User: I have a nanobody designed against 50S ribosomal protein L30 from an unclassified Candidatus Riflebacteria.

Target: MHCAKCAASKSWRDIVALLQARSSTAKEKTMTEKKVTIKLIKSMIGATQRQIKTLRALGLRRMQQEVEQVATPQILGMLDKVQRWVEIK

Starting design: EVQLVESGGGLVQAGGSLRLSCAASGRTDDIGNMGWFRQAPGKERTFVARILVYLGITYYADSVKGRFTISRDNAKNTVYLQMNSLKPEDTAIYYCAARSVYNDSDDFDYWGQGTQVTVSS

How does it sit?

Advisor: The structures and binding changes here are all predictions, not measurements. Numbering runs sequentially along each chain, without an antibody scheme.

The binder's loops gather around target Asp80 to Arg84. Binder Asn33 hydrogen-bonds to target Asp80, and binder Arg50 and Arg99 form salt bridges with it. The backbones of binder Gly32, Val53 and Tyr54 hydrogen-bond to target Gln83, while binder Leu55 covers a hydrophobic patch. CDR3 reaches target Thr48, Arg50 and Gln51.

Each candidate is compared with the parent sequence, meaning the best design so far.

User: Does G32R with Y59R strengthen the binder's hold on the target?

Advisor: Gly32 in CDR1 bonds to target Gln83, and Tyr59 in CDR2 grazes target Val16 and Leu76. No, predicted binding gets weaker. In a different pose, Arg32 keeps that bond, adds a salt bridge and hydrogen bond to target Asp80, and rests against Lys81. Arg59 finds no lasting partner. Losing the tyrosine may outweigh those gains, but neither edit is tested alone.

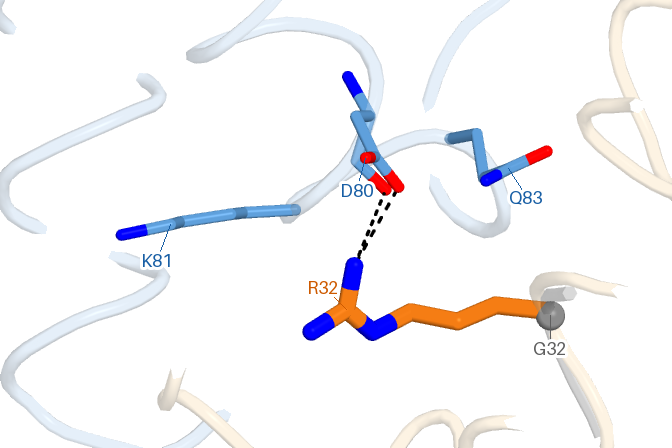
G32R beside target Asp80, Lys81 and Gln83, with the old side chain gray, the new one orange and target residues blue. The close-ups each come from a single predicted structure, whose polar contacts are dashed; a bond that most other predictions lack is treated as absent in the text.

User: Is D30W harmful or helpful?

Advisor: Asp30 in CDR1 forms a salt bridge with target Arg84. Neither, according to the prediction. Trp30 only brushes that arginine, and binder Tyr102 loses its hydrogen bond to it, so both interactions seem dispensable here.

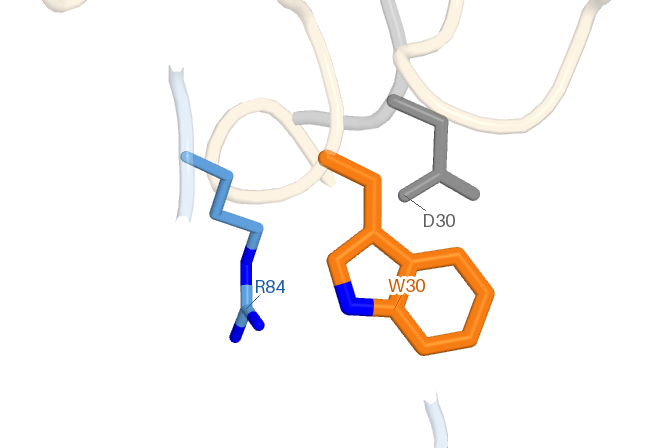
D30W beside target Arg84.

User: Estimate whether G32Y, V101L and Y102P together improve, impair or maintain binding.

Advisor: Gly32 bonds to target Gln83. In CDR3, Val101's backbone bonds to target Gln51, while Tyr102 lies against target Thr48, Gln51 and Trp85 and bonds to Arg84. They likely impair it severely. No reliable pose emerges. Proline could distort CDR3, though any of these edits might contribute.

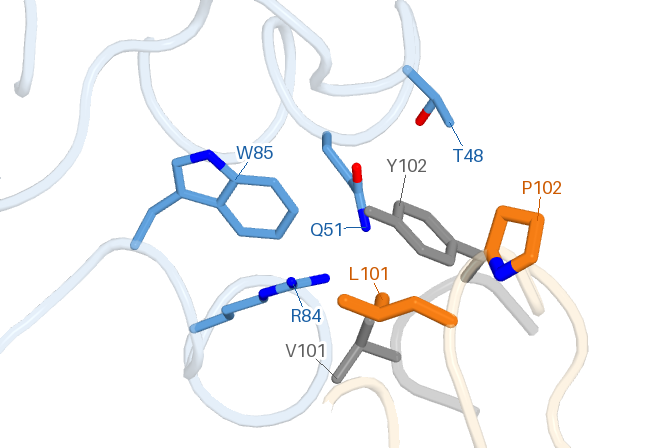
V101L and Y102P overlaid on the parent's pose, with target Thr48, Gln51, Arg84 and Trp85.

User: Would the D29F candidate bind better or worse than the parent sequence?

Advisor: Asp29 in CDR1 hardly reaches target Arg84. Neither; predicted binding is about the same. Phe29 makes equally little contact, so its ring probably finds nothing to bury against.

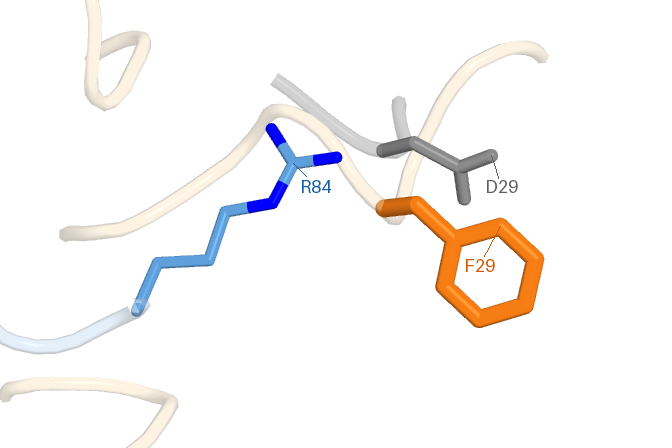
D29F beside target Arg84.

User: In the model, does N33V tighten or loosen the complex?

Advisor: Asn33 in CDR1 hydrogen-bonds to target Asp80. The edit loosens the modelled complex greatly. Val33 merely skims target Asp80 and Gln83, and binder Tyr102 comes off target Gln51. New links from binder Asp104 to target Thr48 and binder Asp106 to target Lys81 do not compensate. Valine's side chain cannot hydrogen-bond, which suggests the buried acid needs a polar partner here.

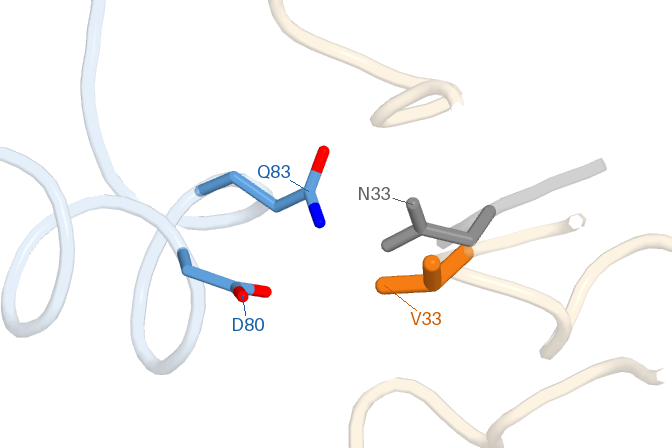
N33V beside target Asp80 and Gln83.

User: What is the expected affinity change for G32R with Y102F?

Advisor: Gly32 offers only its backbone bond to target Gln83, while Tyr102 contacts target Thr48, Gln51, Arg84 and Trp85. An increase is expected, and this candidate becomes the parent sequence. Arg32 keeps the backbone bond, forms a salt bridge with target Asp80 and lies along Lys81 and Gln83. Phe102 only grazes target Gln51 and Arg84, and binder Arg99 no longer sits near the like charge of target Lys81. Better charge pairing is a plausible reason, although the credit cannot be divided between the edits.

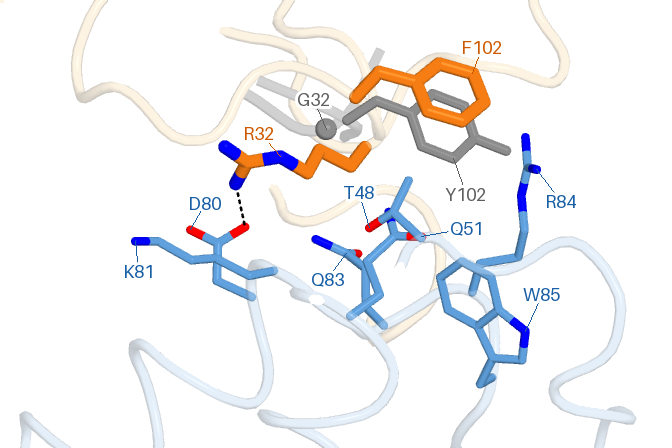
G32R and Y102F among target Thr48, Gln51, Asp80, Lys81, Gln83, Arg84 and Trp85.

User: Does V53P with D106G strengthen binding?

Advisor: Val53 in CDR2 bonds through its backbone to target Gln83; Asp106 in CDR3 has no consistent contact. No, predicted binding gets much weaker, and the pose is uncertain. Proline lacks a backbone NH and glycine adds flexibility, so either loop might be disturbed.

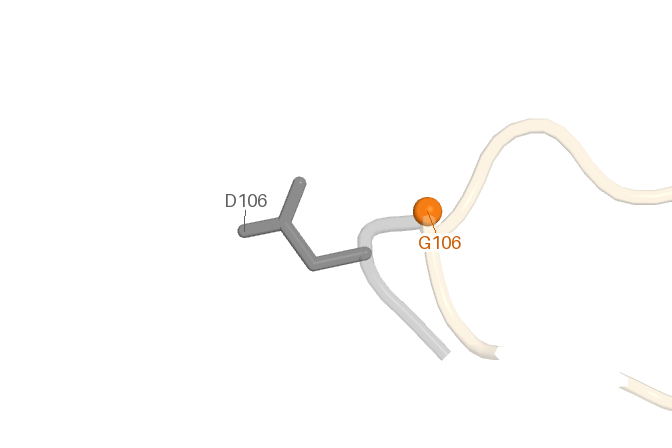
D106G overlaid on the parent's pose, with no target residue near enough to draw.

User: Is N33K with D104G harmful or helpful?

Advisor: Asn33 bonds to target Asp80. Asp104 in CDR3 leans on target Arg50 in a salt bridge, and its backbone bonds to target Lys81. Very harmful, the prediction suggests, with no dependable placement. Lysine may fit asparagine's site poorly, but the glycine could also be responsible.

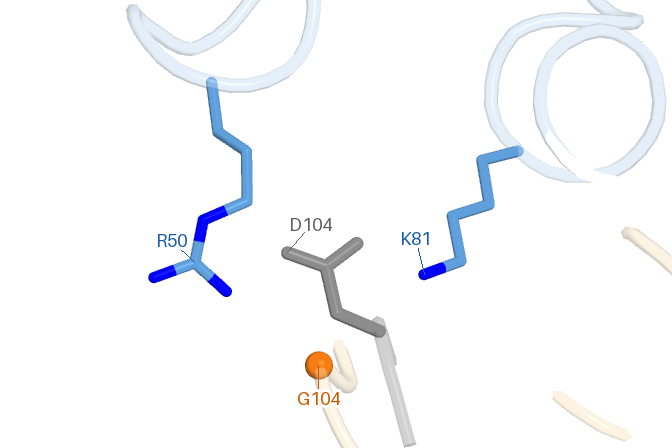
D104G overlaid on the parent's pose, with target Arg50 and Lys81.

User: Estimate whether D29N improves, impairs or maintains binding.

Advisor: Asp29 now makes a backbone hydrogen bond to target Arg84. The edit likely maintains binding. Asn29 keeps that bond, which presumably needs no side-chain charge.

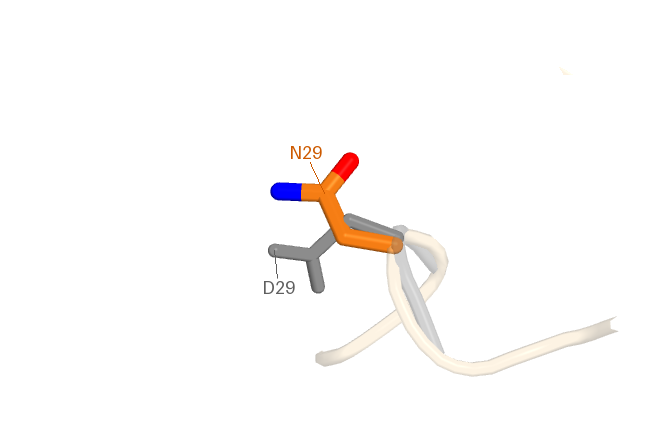
D29N with the old binder laid onto the new pose and no target residue near enough to draw.

User: Would L55F bind better or worse than the parent sequence?

Advisor: Leu55 in CDR2 nestles against target Leu79, Gln83, Val86 and Ile88. Neither; the prediction is about the same. Phe55 keeps those partners and adds target Trp12, while binder Arg32 loses its packing against target Gln83. The patch seems to accept either hydrophobic side chain.

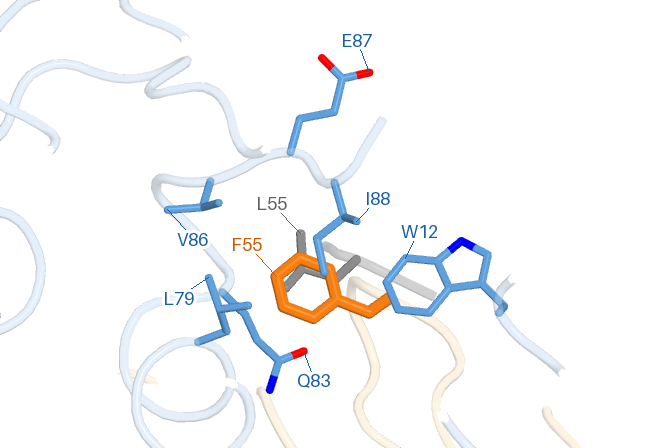
L55F among target Trp12, Leu79, Gln83, Val86, Glu87 and Ile88.

User: Do I57S, Y59V and F108S together tighten or loosen the modelled complex?

Advisor: In CDR2, Ile57 brushes target Leu76 and Ile88, and Tyr59 brushes target Trp12 and Leu76. Phe108 in CDR3 has no stable target partner. They loosen it sharply in the model, leaving the pose unresolved. Such light contacts do not explain this; perhaps these residues support the binder's own loops.

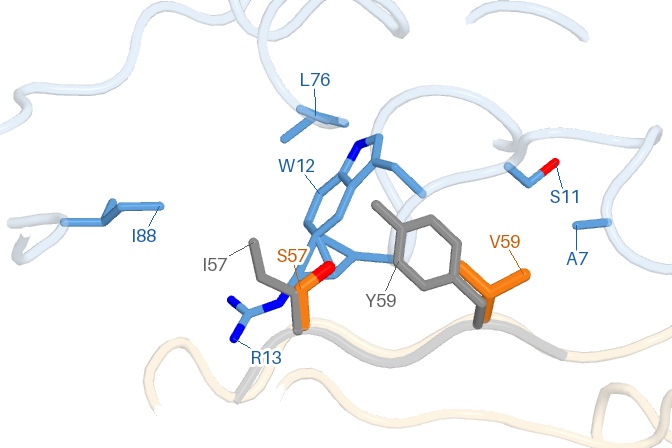
I57S and Y59V overlaid on the parent's pose, with target residues including Trp12, Leu76 and Ile88.

User: What affinity change is expected from L52F, Y54F and L55F?

Advisor: All lie in CDR2. Leu52 rests on target Asp80 and Gln83, Tyr54 packs and hydrogen-bonds with target Gln83 and Arg84, and Leu55 covers the hydrophobic patch. A large decrease is expected, without a trustworthy pose. Since L55F alone is tolerated, suspicion falls on crowding at position 52, the missing Tyr54 hydroxyl or the combination.

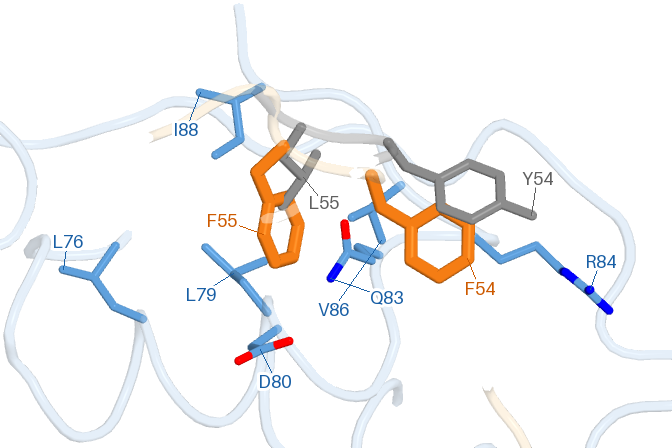
Y54F and L55F overlaid on the parent's pose, with target residues including Leu79, Gln83 and Arg84.

User: Does Y54R strengthen the hold?

Advisor: Tyr54 lies against target Gln83 and Arg84, bonding to both. No, predicted binding gets far weaker. Arg54 still touches both and adds a bond to the backbone of Gln83, but loses the one to Arg84. Packing also lapses between binder Arg32 and target Gln83, and between binder Leu55 and target Val86. A positive charge beside target Arg84 is probably unfavorable.

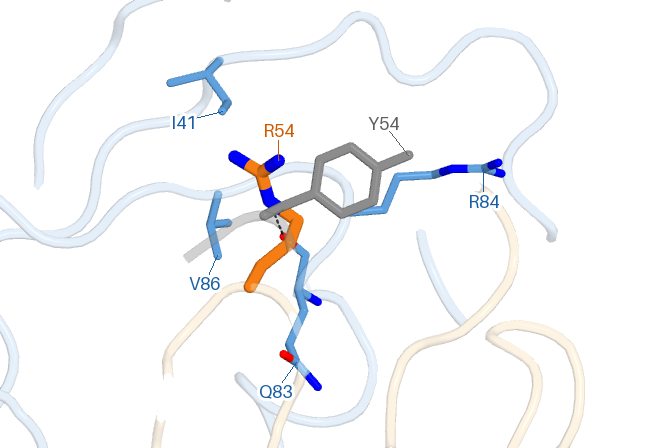
Y54R beside target Ile41, Gln83 and Arg84.

User: Is combining D30T, R50L and Y54F harmful or helpful?

Advisor: Binder Asp30 and Tyr54 engage target Arg84, and binder Arg50 in CDR2 pairs with target Asp80. Very harmful, apparently: the prediction settles on no clear pose. Because position 30 tolerates tryptophan, losing the arginine's charge or the tyrosine's hydroxyl seems the likelier cause.

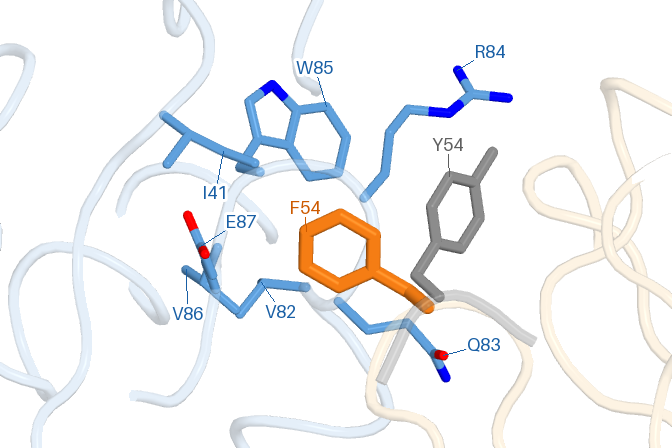
Y54F overlaid on the parent's pose, with target residues including Gln83, Arg84 and Trp85.

User: Estimate whether L52T with L55Y improves, impairs or maintains binding.

Advisor: Leu52 sits against target Asp80 and Gln83, and Leu55 against target Leu79, Gln83, Val86 and Ile88. The pair likely impairs binding badly, and the placement is unreliable. Both edits bring hydroxyls into packed positions, where shedding water may be costly.

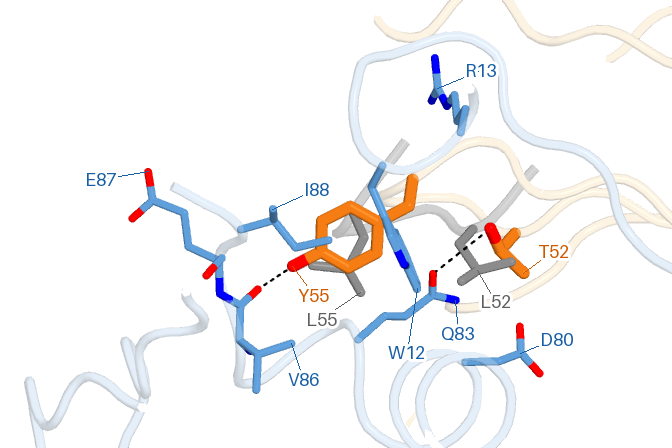
L52T and L55Y with target residues including Asp80, Gln83, Val86 and Ile88.

User: Would D104F bind better or worse than the parent sequence?

Advisor: Asp104 has a salt bridge with target Arg50 and a backbone bond to target Lys81. Better, by the prediction, so D104F joins the parent sequence. Phe104 gives up both bonds and packs against target Arg50, Gln51 and Lys81. Their side chains have nonpolar stems, and covering those may be worth more than an exposed salt bridge.

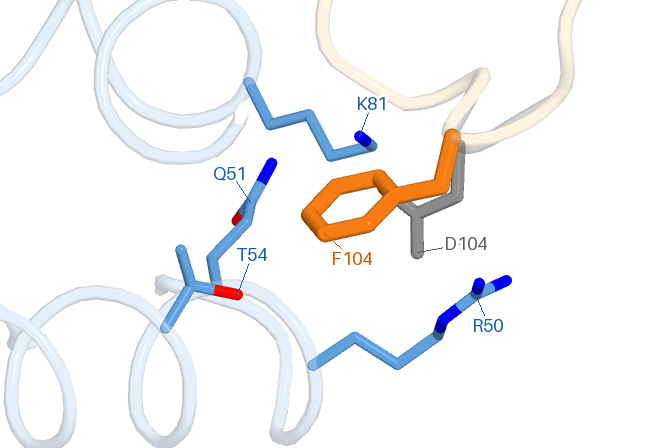
D104F with the old binder laid onto the new pose, beside target Arg50, Gln51, Thr54 and Lys81.

User: In the model, does L55E with F108I tighten or loosen the complex?

Advisor: Leu55 covers the hydrophobic patch and now bonds through its backbone to target Gln83; Phe108 still lacks a regular contact. The modelled complex loosens greatly, with no convincing pose. Burying a charge against target Leu79, Val86 and Ile88 is probably costly, though F108I may also unsettle CDR3.

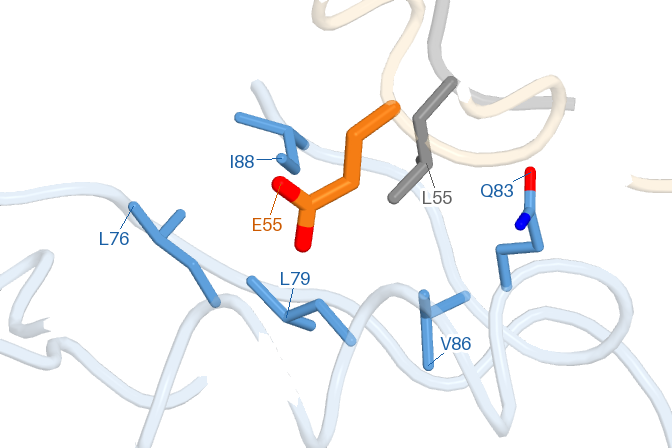
L55E overlaid on the parent's pose, with target Leu76, Leu79, Gln83, Val86 and Ile88.

User: What affinity change is expected from N33R, I57Y and F102K?

Advisor: Asn33 bonds to target Asp80, Ile57 grazes target Ile88, and Phe102 now rests on target Thr48. A large decrease is expected, and the binder cannot be placed reliably. That fits a need for asparagine at position 33, without clearing the other edits.

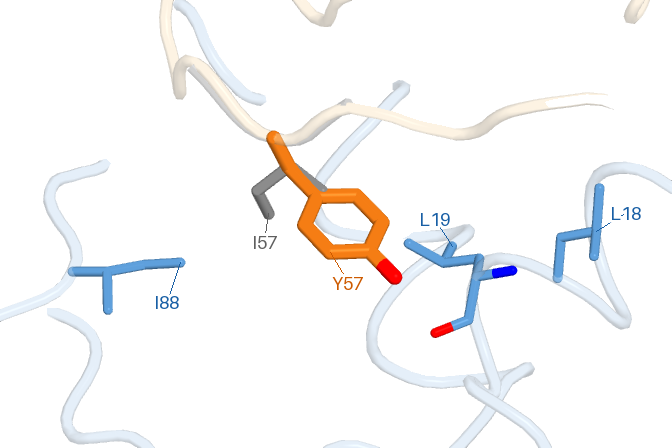
I57Y overlaid on the parent's pose, with target Leu18, Leu19 and Ile88.

User: Do D29P, L52M and V53L together strengthen binding?

Advisor: The backbones of Asp29 and Val53 bond to target Arg84 and Gln83 respectively, and Leu52 lies on target Asp80 and Gln83. Yes, predicted binding strengthens, and the edits enter the parent sequence. The new residues keep the same partners, while hydrogen bonds from binder Tyr54 to target Arg84 and binder Leu55 to target Gln83 disappear. The contacts do not explain the gain. Proline might stiffen CDR1, or flexible methionine might fit more snugly.

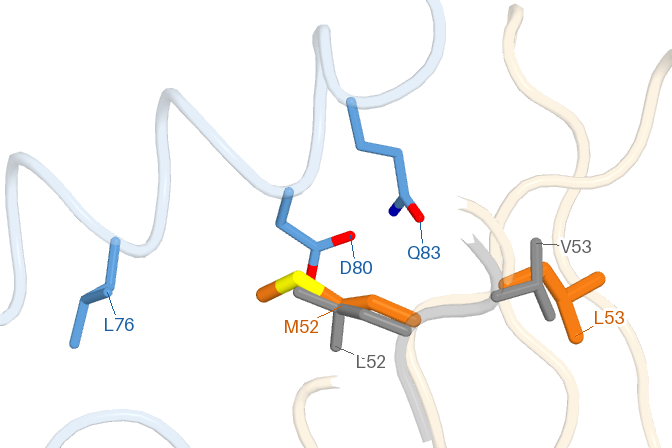
L52M and V53L beside target Leu76, Asp80 and Gln83.

User: Which design is best overall?

Advisor: The one carrying D29P, G32R, L52M, V53L, Y102F and D104F. It is predicted to bind far better than the start, with a confidently modelled interface.

Final design: EVQLVESGGGLVQAGGSLRLSCAASGRTPDIRNMGWFRQAPGKERTFVARIMLYLGITYYADSVKGRFTISRDNAKNTVYLQMNSLKPEDTAIYYCAARSVFNFSDDFDYWGQGTQVTVSS

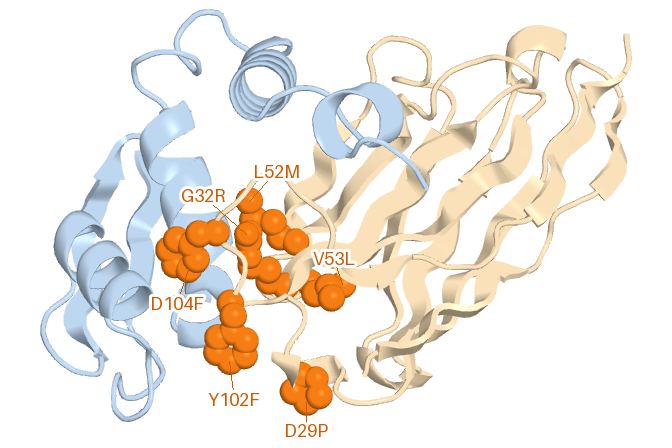
The final complex, with the target pale blue, the binder pale orange and side chains that differ from the start as orange spheres.

User: What does this target want from a binder?

Advisor: The predictions favor surrounding target Asp80 with positive and polar partners: binder Arg32, Asn33 and Arg50. Target Gln83 is held by the binder's backbone at positions 32, 53 and 54. Around that core they favor methionine at 52, tyrosine at 54, leucine or phenylalanine at 55 on the hydrophobic patch, and phenylalanine at 104 across target Arg50, Gln51 and Lys81. Binder positions 29 and 30 appear permissive.

The clearest things to avoid are valine at 33 and arginine at 54. With less certainty, because those edits come in combinations, the predictions also disfavor long basic residues at 33, proline at 53 or 102, polar replacements at 52 or 55, and removing binder Arg50, Tyr59 or Phe108.